Engineer: The feature that stands out on this target is a tryptophan in a loop, with a phenylalanine two residues further along. The target is a cytoplasmic protein from Bacillus, and the sequence may be only one domain of it. The binder is a 70-residue minibinder.
Target sequence: MGKFKKDQKVVALTFEGLTPCTIVRVGWIFITVQVEETKHLYSITKGKIVPLEEDKHYLLEECINEEGNFEIGDVFGIIDSSNLESVKKEFANNGEFEKKDGQYYTRLKTGSELLKQYFN
Starting binder: MEEELKEDLEALLKTRSPNAIELLKLLAKIFIKNGLAKEFVEIVEENRFLGSDDEEKKENILKEVKKYVQ

Folding the sequences together gives this model.
Amino acid sequence: MGKFKKDQKVVALTFEGLTPCTIVRVGWIFITVQVEETKHLYSITKGKIVPLEEDKHYLLEECINEEGNFEIGDVFGIIDSSNLESVKKEFANNGEFEKKDGQYYTRLKTGSELLKQYFN
Amino acid sequence: MEEELKEDLEALLKTRSPNAIELLKLLAKIFIKNGLAKEFVEIVEENRFLGSDDEEKKENILKEVKKYVQ
Repeated sequence: MGKFKKDQKVVALTFEGLTPCTIVRVGWIFITVQVEETKHLYSITKGKIVPLEEDKHYLLEECINEEGNFEIGDVFGIIDSSNLESVKKEFANNGEFEKKDGQYYTRLKTGSELLKQYFN
Repeated sequence: MEEELKEDLEALLKTRSPNAIELLKLLAKIFIKNGLAKEFVEIVEENRFLGSDDEEKKENILKEVKKYVQ
């Protein structure tokens, strides 16, 4: 069962870090992605790609860049439906997870939210 | 399929890849196992390797694959 398709929106590990990308080619061994912002092309293995699906929940790290915009720092995982309420409760009790330096934030977001934030 | 392997190799050579040399080594092994050592050498020699600036490692991979040509 193929999980990746041409034109699918993803977060992929490139030289630019974990980056919003669009799949342009699904190869036998590699997937070619194009970085949304720069249009650079990368060929990478499937293990370096996180697909963005509207109904999925993602536990991730965001950081603020020098221009004051959020960027993805890490994707910790996709939250299983059985764990979703526990994670939401933890967020409600502790607020947003923030680093003391003010640059790193732990987020629980849907694929729909990530698609709206990082893609047009 | 032989054509799909060639396309993956061409894509690797024309793109930026964080692990470019390791991916090239992986493809080299696969091409050798499938009797495509000559094709690997031709494609790599015809294309600029945008995924890595390490020409020494690329040339070492080419030297190894060339042992299996024919």
How does the baseline sit on that loop?

Analyst: First, a caution: every structure and every outcome discussed here is computed, not measured. These are predictions from a structural model, likely but unverified. In the modelled complex, the binder's first helix lies along target Arg25 to Phe30. Binder Leu5 covers Trp28, Glu7 and Asp8 pair with Arg25, and Leu12 meets Phe30, as do Leu23 and Leu27 from helix 2. The loop between those helices, around Thr15 to Ser17, runs beside target His40 to Ser43.

Engineer: Take the mutant L12V plus R16H. Leu12 rests on Phe30. Arg16, in the loop, touches Phe15, His40 and Tyr42, hydrogen-bonds to His40, and pairs backbone to backbone with Leu41. What happens?

Analyst: It is less likely to bind, by the model, and the baseline stands. No reliable placement emerges, so there are no new contacts to read. Both new side chains are smaller, which probably leaves Phe30 and the His40 strand less well covered, though the two changes can't be separated.

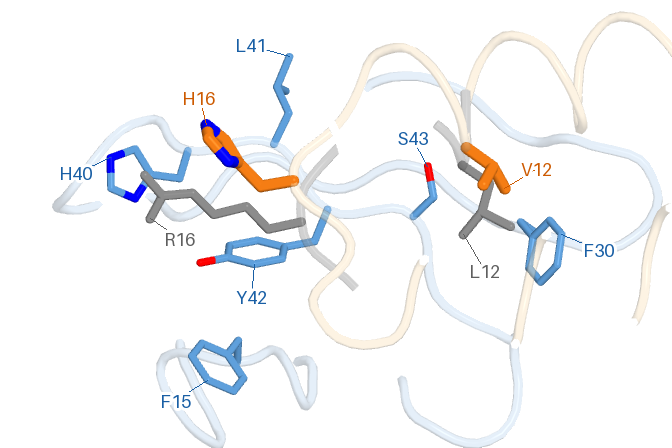
Close-up of R16H and L12V near target Phe15, Phe30, His40, Leu41, Tyr42 and Ser43, with the old side chains gray, the new ones orange and the target's residues blue. Throughout, dashed lines are the polar contacts of just the one model drawn; some don't hold up in repeat predictions, and the text doesn't count them.

Engineer: Next, E4K with S17A. Glu4, early in helix 1, only grazes Arg25 and Trp28. Ser17's side chain hydrogen-bonds to the backbone of Ser43.

Analyst: The model sees almost no difference in binding, and the baseline is kept. Lys4 now rests against Trp28, while Ala17 has only slight contact with Phe15, Tyr42 and Ser43. Perhaps the gain at Trp28 offsets the lost hydrogen bond.

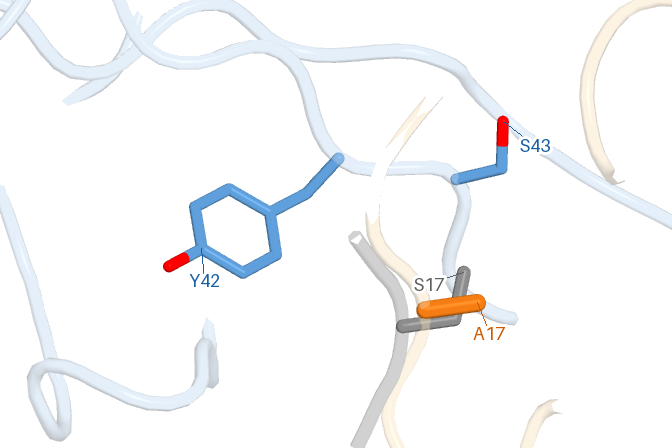
Close-up of S17A beside target Tyr42 and Ser43.

Engineer: Now E7R and L27M. Glu7 forms a salt bridge with Arg25, and Leu27 packs against Phe30 from helix 2.

Analyst: This mutant is predicted to destabilize the complex, so neither change is carried forward. The binding pose is lost in the prediction. Arg7 would put positive charge near the positive Arg25, a likely source of repulsion; what L27M adds is unclear.

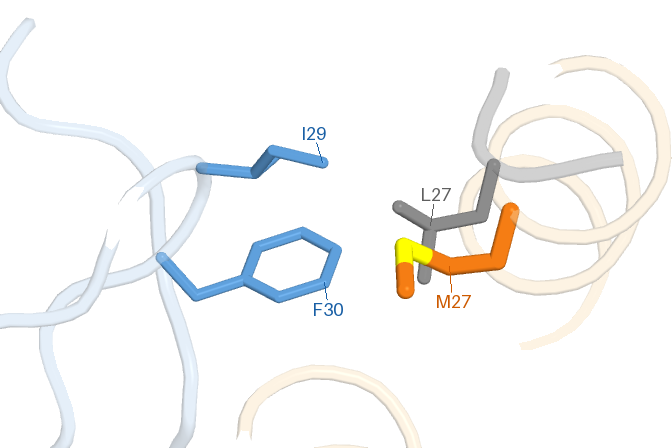
Close-up of L27M near target Ile29 and Phe30.

Engineer: What about two methionines in helix 2, L23M and I30M? Leu23 packs on Phe30, and Ile30 lightly brushes Ile29.

Analyst: Binding becomes less likely, by the model, and the baseline is unchanged. Again the complex has no dependable pose. Methionine is still hydrophobic but more flexible than leucine or isoleucine, so a looser fit is one possible reason.

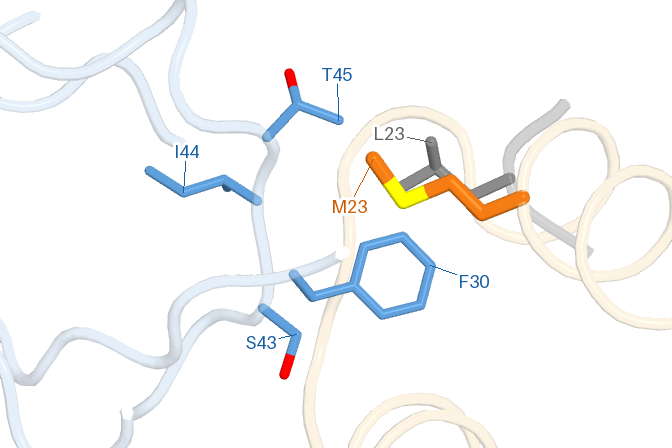
Close-up of L23M with target Phe30, Ser43, Ile44 and Thr45.

Engineer: Then L23I with L27W, replacing both helix 2 leucines that meet Phe30?

Analyst: The complex is predicted to be destabilized, and both leucines stay. No trustworthy interface remains to describe. Since isoleucine and tryptophan are both hydrophobic, the trouble is more likely shape and size than lost greasiness.

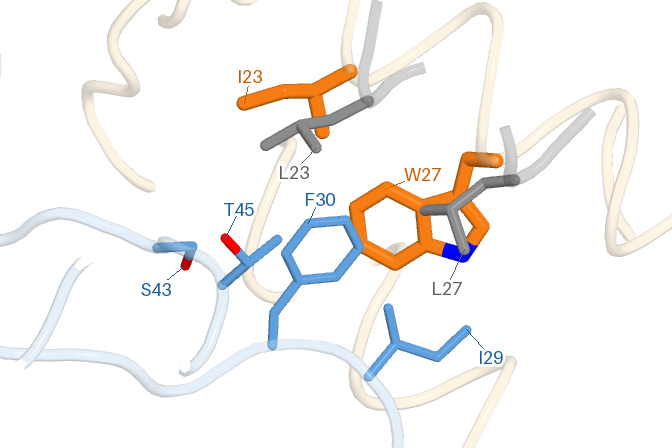
Close-up of L23I and L27W around target Ile29, Phe30, Ser43 and Thr45.

Engineer: Consider A11N and T15L. Ala11's backbone hydrogen-bonds to Ser43. Thr15, where helix 1 gives way to the loop, packs on Leu41 and Tyr42 and hydrogen-bonds to Ser43, including its backbone.

Analyst: By the model, this mutant is less likely to bind, and the baseline holds. Its pose is too uncertain to yield contacts. Leucine can't make Thr15's side-chain hydrogen bonds, which may matter, but A11N could be contributing too.

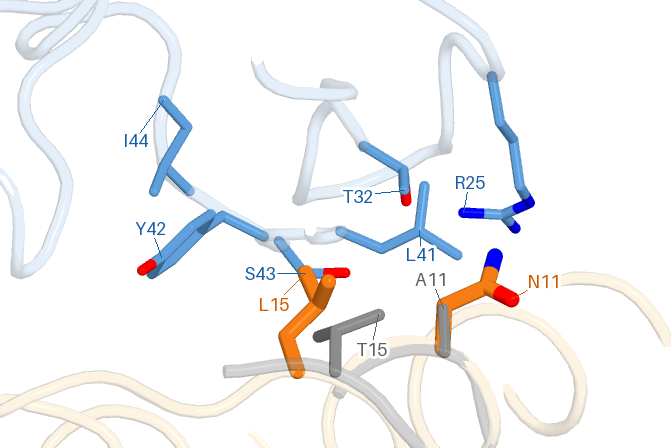
Close-up of T15L and A11N, laid onto the earlier design's pose, with target Arg25, Thr32, Leu41, Tyr42, Ser43 and Ile44.

Engineer: D8E and E64L? Asp8 bridges to Arg25, packs along Gly27 to Phe30, and its side chain hydrogen-bonds to the backbones of Trp28 and Ile29. Glu64, in helix 4, has no steady contact with the target.

Analyst: The model predicts a less stable complex, so the baseline keeps Asp8 and Glu64. The placement can't be trusted. Glutamate has the same charge as aspartate, so charge doesn't explain this, and the pair doesn't show which change is responsible.

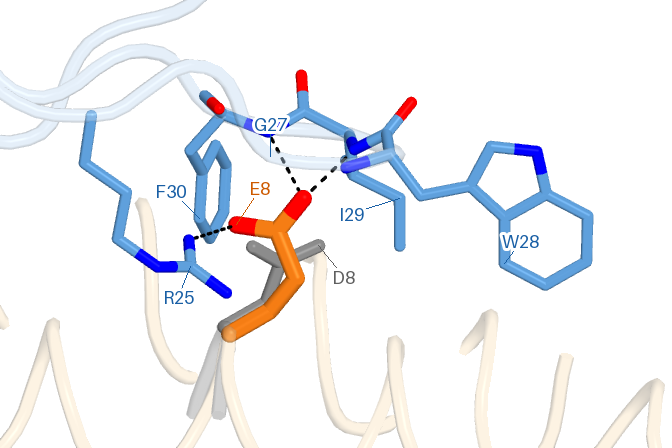
Close-up of D8E near target Arg25, Gly27, Trp28, Ile29 and Phe30.

Engineer: And D8Y with S17M, starting from the same Asp8 contacts and Ser17's hydrogen bond to the Ser43 backbone?

Analyst: Less likely to bind, by the model; nothing is adopted. The prediction offers no firm pose. Tyrosine lacks the carboxylate that Asp8 offers to Arg25 and the loop backbone, a plausible cause, although bulky Met17 may also interfere.

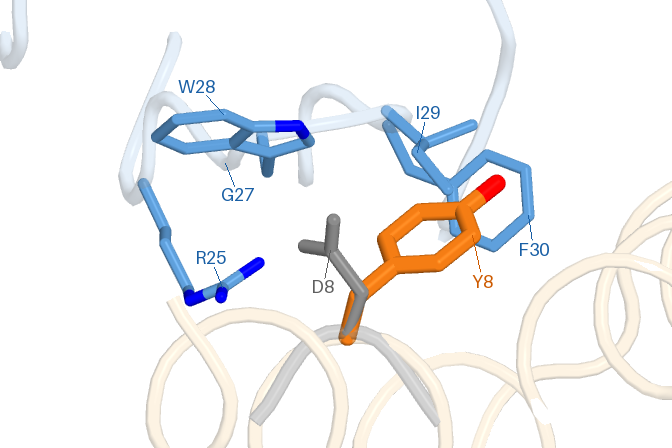
Close-up of D8Y, laid onto the earlier design's pose, near target Arg25, Gly27, Trp28, Ile29 and Phe30.

Engineer: S17A comes up again, now with N19D. Asn19, further along the same loop, has no steady target contact.

Analyst: This mutant is predicted to stabilize the complex by a large margin, and both changes enter the baseline. Asp19 forms a salt bridge with target Lys48, and Leu26 now packs on Ile29. Ala17 only skims Phe15 and Ser43, Asp8 no longer packs on Trp28, and Thr15 loses its bond to the Ser43 backbone. S17A made little difference alongside E4K, so the new opposite-charge pair is the likelier source of the gain, though N19D is never tested alone.

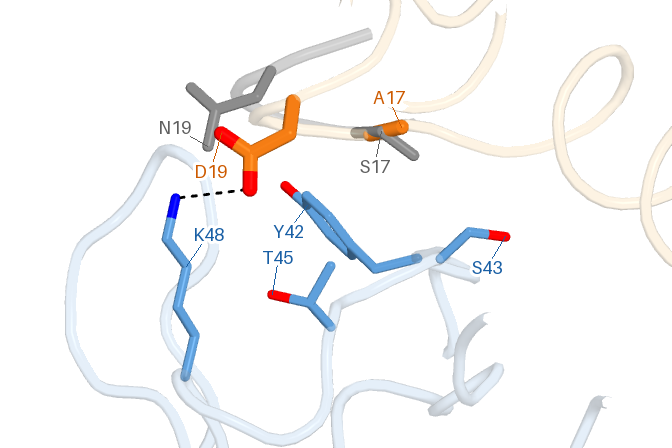
Close-up of S17A and N19D with target Tyr42, Ser43, Thr45 and Lys48.

Engineer: On that baseline, E7F and L12Q. Glu7 still bridges to Arg25, and Leu12 still packs on Phe30.

Analyst: The mutant is far less likely to bind, by the model, and is dropped. No convincing pose survives. Phe7 can't pair with Arg25's charge, and Gln12 sets a polar group against Phe30; either or both could be to blame.

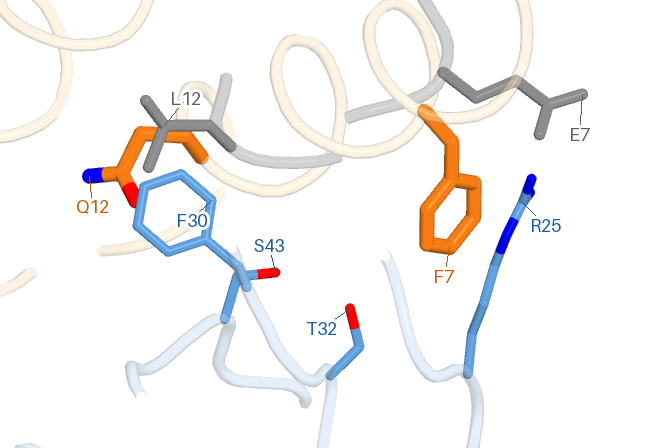
Close-up of L12Q and E7F near target Arg25, Phe30, Thr32 and Ser43.

Engineer: D8E returns, this time with L13F. Asp8 bridges to Arg25, packs on Gly27 and Phe30, and hydrogen-bonds to the backbones of Trp28 and Ile29. Leu13, in helix 1, has no steady target contact.

Analyst: The complex is predicted to be more stable, and both changes join the baseline. Glu8 packs along Gly27 to Phe30 and its side chain bonds to the backbones of Trp28, Ile29 and Phe30, though the salt bridge to Arg25 is no longer seen. Glutamate's extra length may allow that wider reach. Phe13 still has no steady target contact, and its share is unknown.

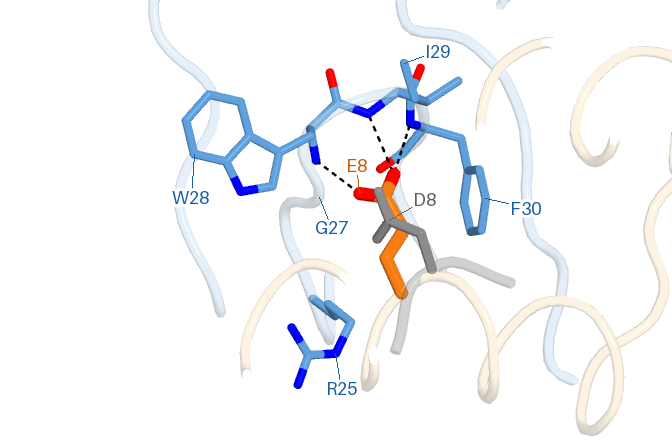
Close-up of D8E with target Arg25, Gly27, Trp28, Ile29 and Phe30.

Engineer: E4M and R16K? Glu4 now hydrogen-bonds to Trp28. Arg16 bridges to target Glu16, bonds to His40, packs on His40 and Tyr42, and pairs backbone to backbone with Leu41 and Ser43.

Analyst: It is predicted to destabilize the complex, and the baseline is retained. Lys16 keeps the backbone pairing and Tyr42 but loses Glu16 and His40. Met4 has only a backbone hydrogen bond to Arg25. Positive charge alone apparently doesn't replace arginine's larger polar group, though E4M may share the blame.

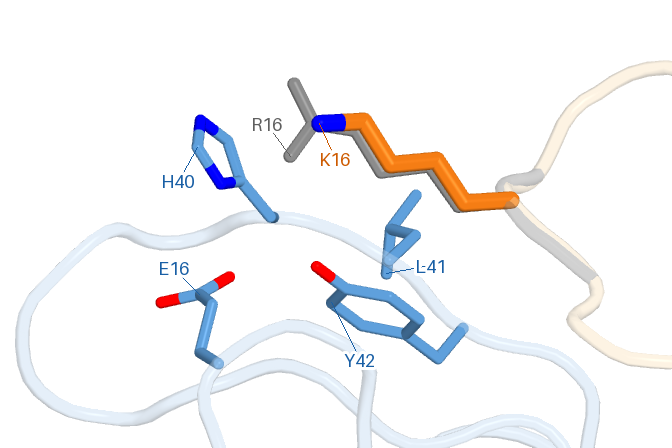
Close-up of R16K near target Glu16, His40, Leu41 and Tyr42.

Engineer: M1P with A11T. Met1 packs on Trp28 from the start of the chain, while Ala11 lightly touches Phe30, Thr32 and Ser43.

Analyst: More likely to bind, by the model, so both are carried forward. Pro1 still packs on Trp28, and Thr11 now packs on Thr32. Threonine's extra size over alanine may help there, but the two contributions aren't separated.

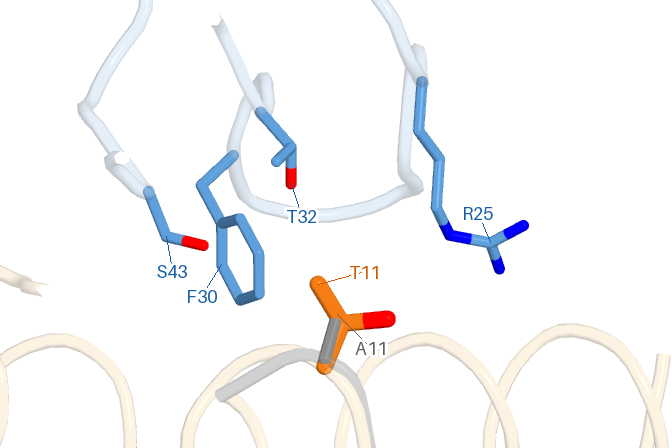
Close-up of A11T near target Arg25, Phe30, Thr32 and Ser43.

Engineer: Two tyrosines, L12Y and L26Y? Leu12 packs on Phe30 and Leu26 on Ile29.

Analyst: The model predicts a far less stable complex, and the leucines remain. Tyr12 still packs on Phe30, but Tyr26 hardly meets Ile29; Leu23 gains Ser43 and Leu27 gains Phe30. These contacts don't fully explain so large a drop, though tyrosine's bulk may strain the packing.

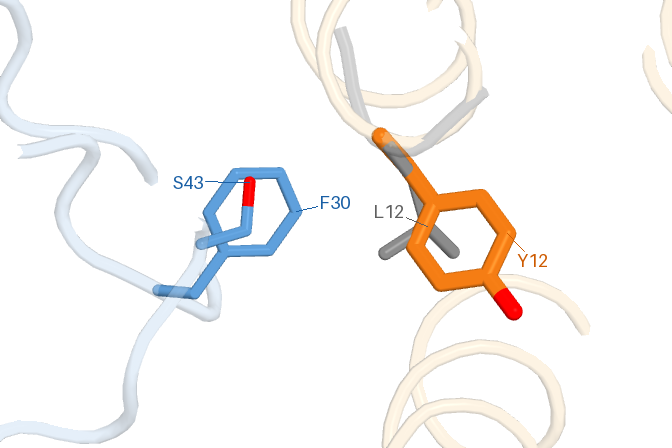
Close-up of L12Y beside target Phe30 and Ser43.

Engineer: K25E in helix 2 and V44S in helix 3, neither with a steady target contact?

Analyst: Binding is far less likely, by the model, so the baseline is untouched. The pose becomes unreliable. Neither residue meets the target, so contacts give no explanation; an effect on the binder's own fold is possible.

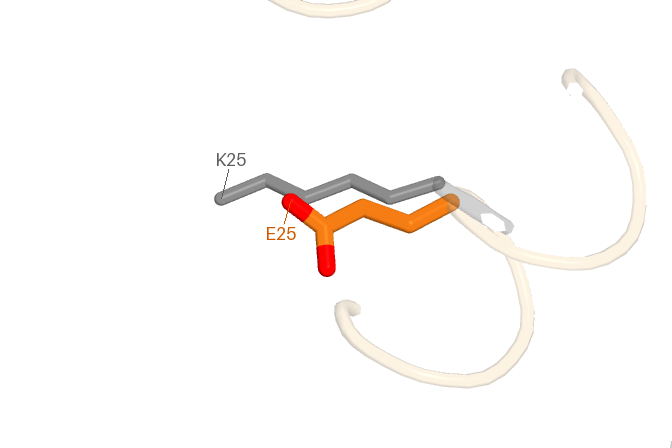
Close-up of K25E, laid onto the earlier design's pose, with no target residue close enough to be drawn.

Engineer: V44S again, with K57E in helix 4, also away from the target?

Analyst: No real change in predicted binding, and neither is adopted. Both positions still lack steady target contacts, which fits the flat result. It also makes K25E, or its combination with V44S, the likelier problem in the previous mutant.

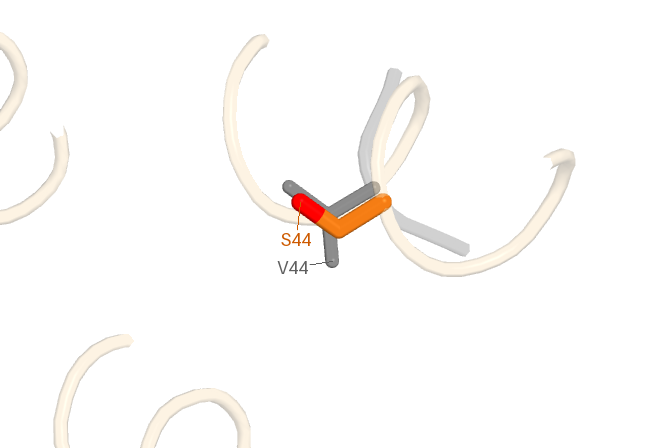
Close-up of V44S, with no target residue close enough to be drawn.

Engineer: N47Y with K57E? Asn47 is in a loop, and neither residue has steady target contact.

Analyst: Predicted stability is about level, and the baseline remains. Tyr47 and Glu57 gain no steady contact either, so there is little reason to expect a shift.

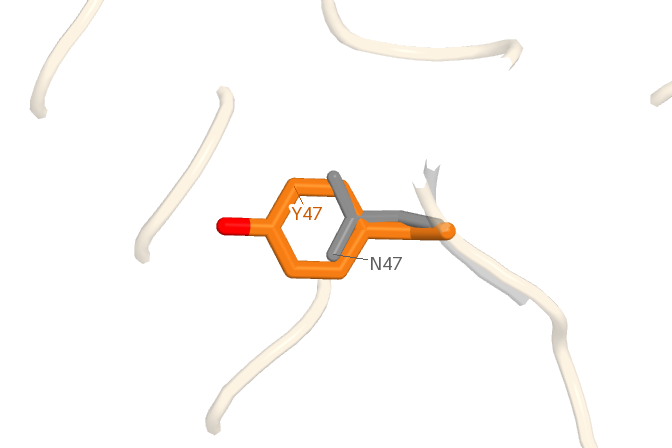
Close-up of N47Y, with no target residue close enough to be drawn.

Engineer: Where does that leave the best design?

Analyst: It is the baseline carrying M1P, D8E, A11T, L13F, S17A and N19D, and it is far more likely to bind than the start, by the model.
Best design: PEEELKEELETLFKTRAPDAIELLKLLAKIFIKNGLAKEFVEIVEENRFLGSDDEEKKENILKEVKKYVQ

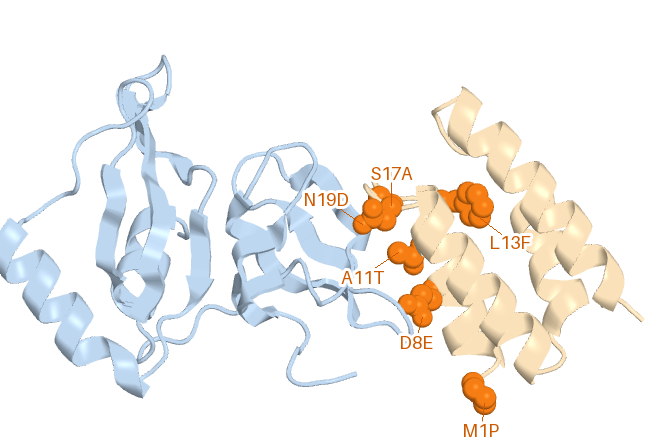
The whole final complex, target pale blue and binder pale orange, with the side chains that differ from the start as orange spheres.

Engineer: What does this target want from a binder?

Analyst: The predictions favor leucines at binder positions 12, 23 and 27 around Phe30 and Ile29; every replacement tried there came in a losing mutant, always with a partner change. They favor an acid at 7 for Arg25, and a carboxylate at 8 for the backbone of the Trp28 loop. Glutamate at 8 lost in one pairing and won in another, so its advantage is provisional. Arginine at 16 seems to suit Glu16, His40 and Tyr42 better than histidine or lysine, and threonine at 15 appears to suit Ser43. Position 17 tolerates alanine, and an acid at 19 can reach Lys48. What to avoid, on these predictions, is positive charge at position 7 facing Arg25, polar or misshapen side chains against Phe30, and the assumption that residues far from the target are always free to change.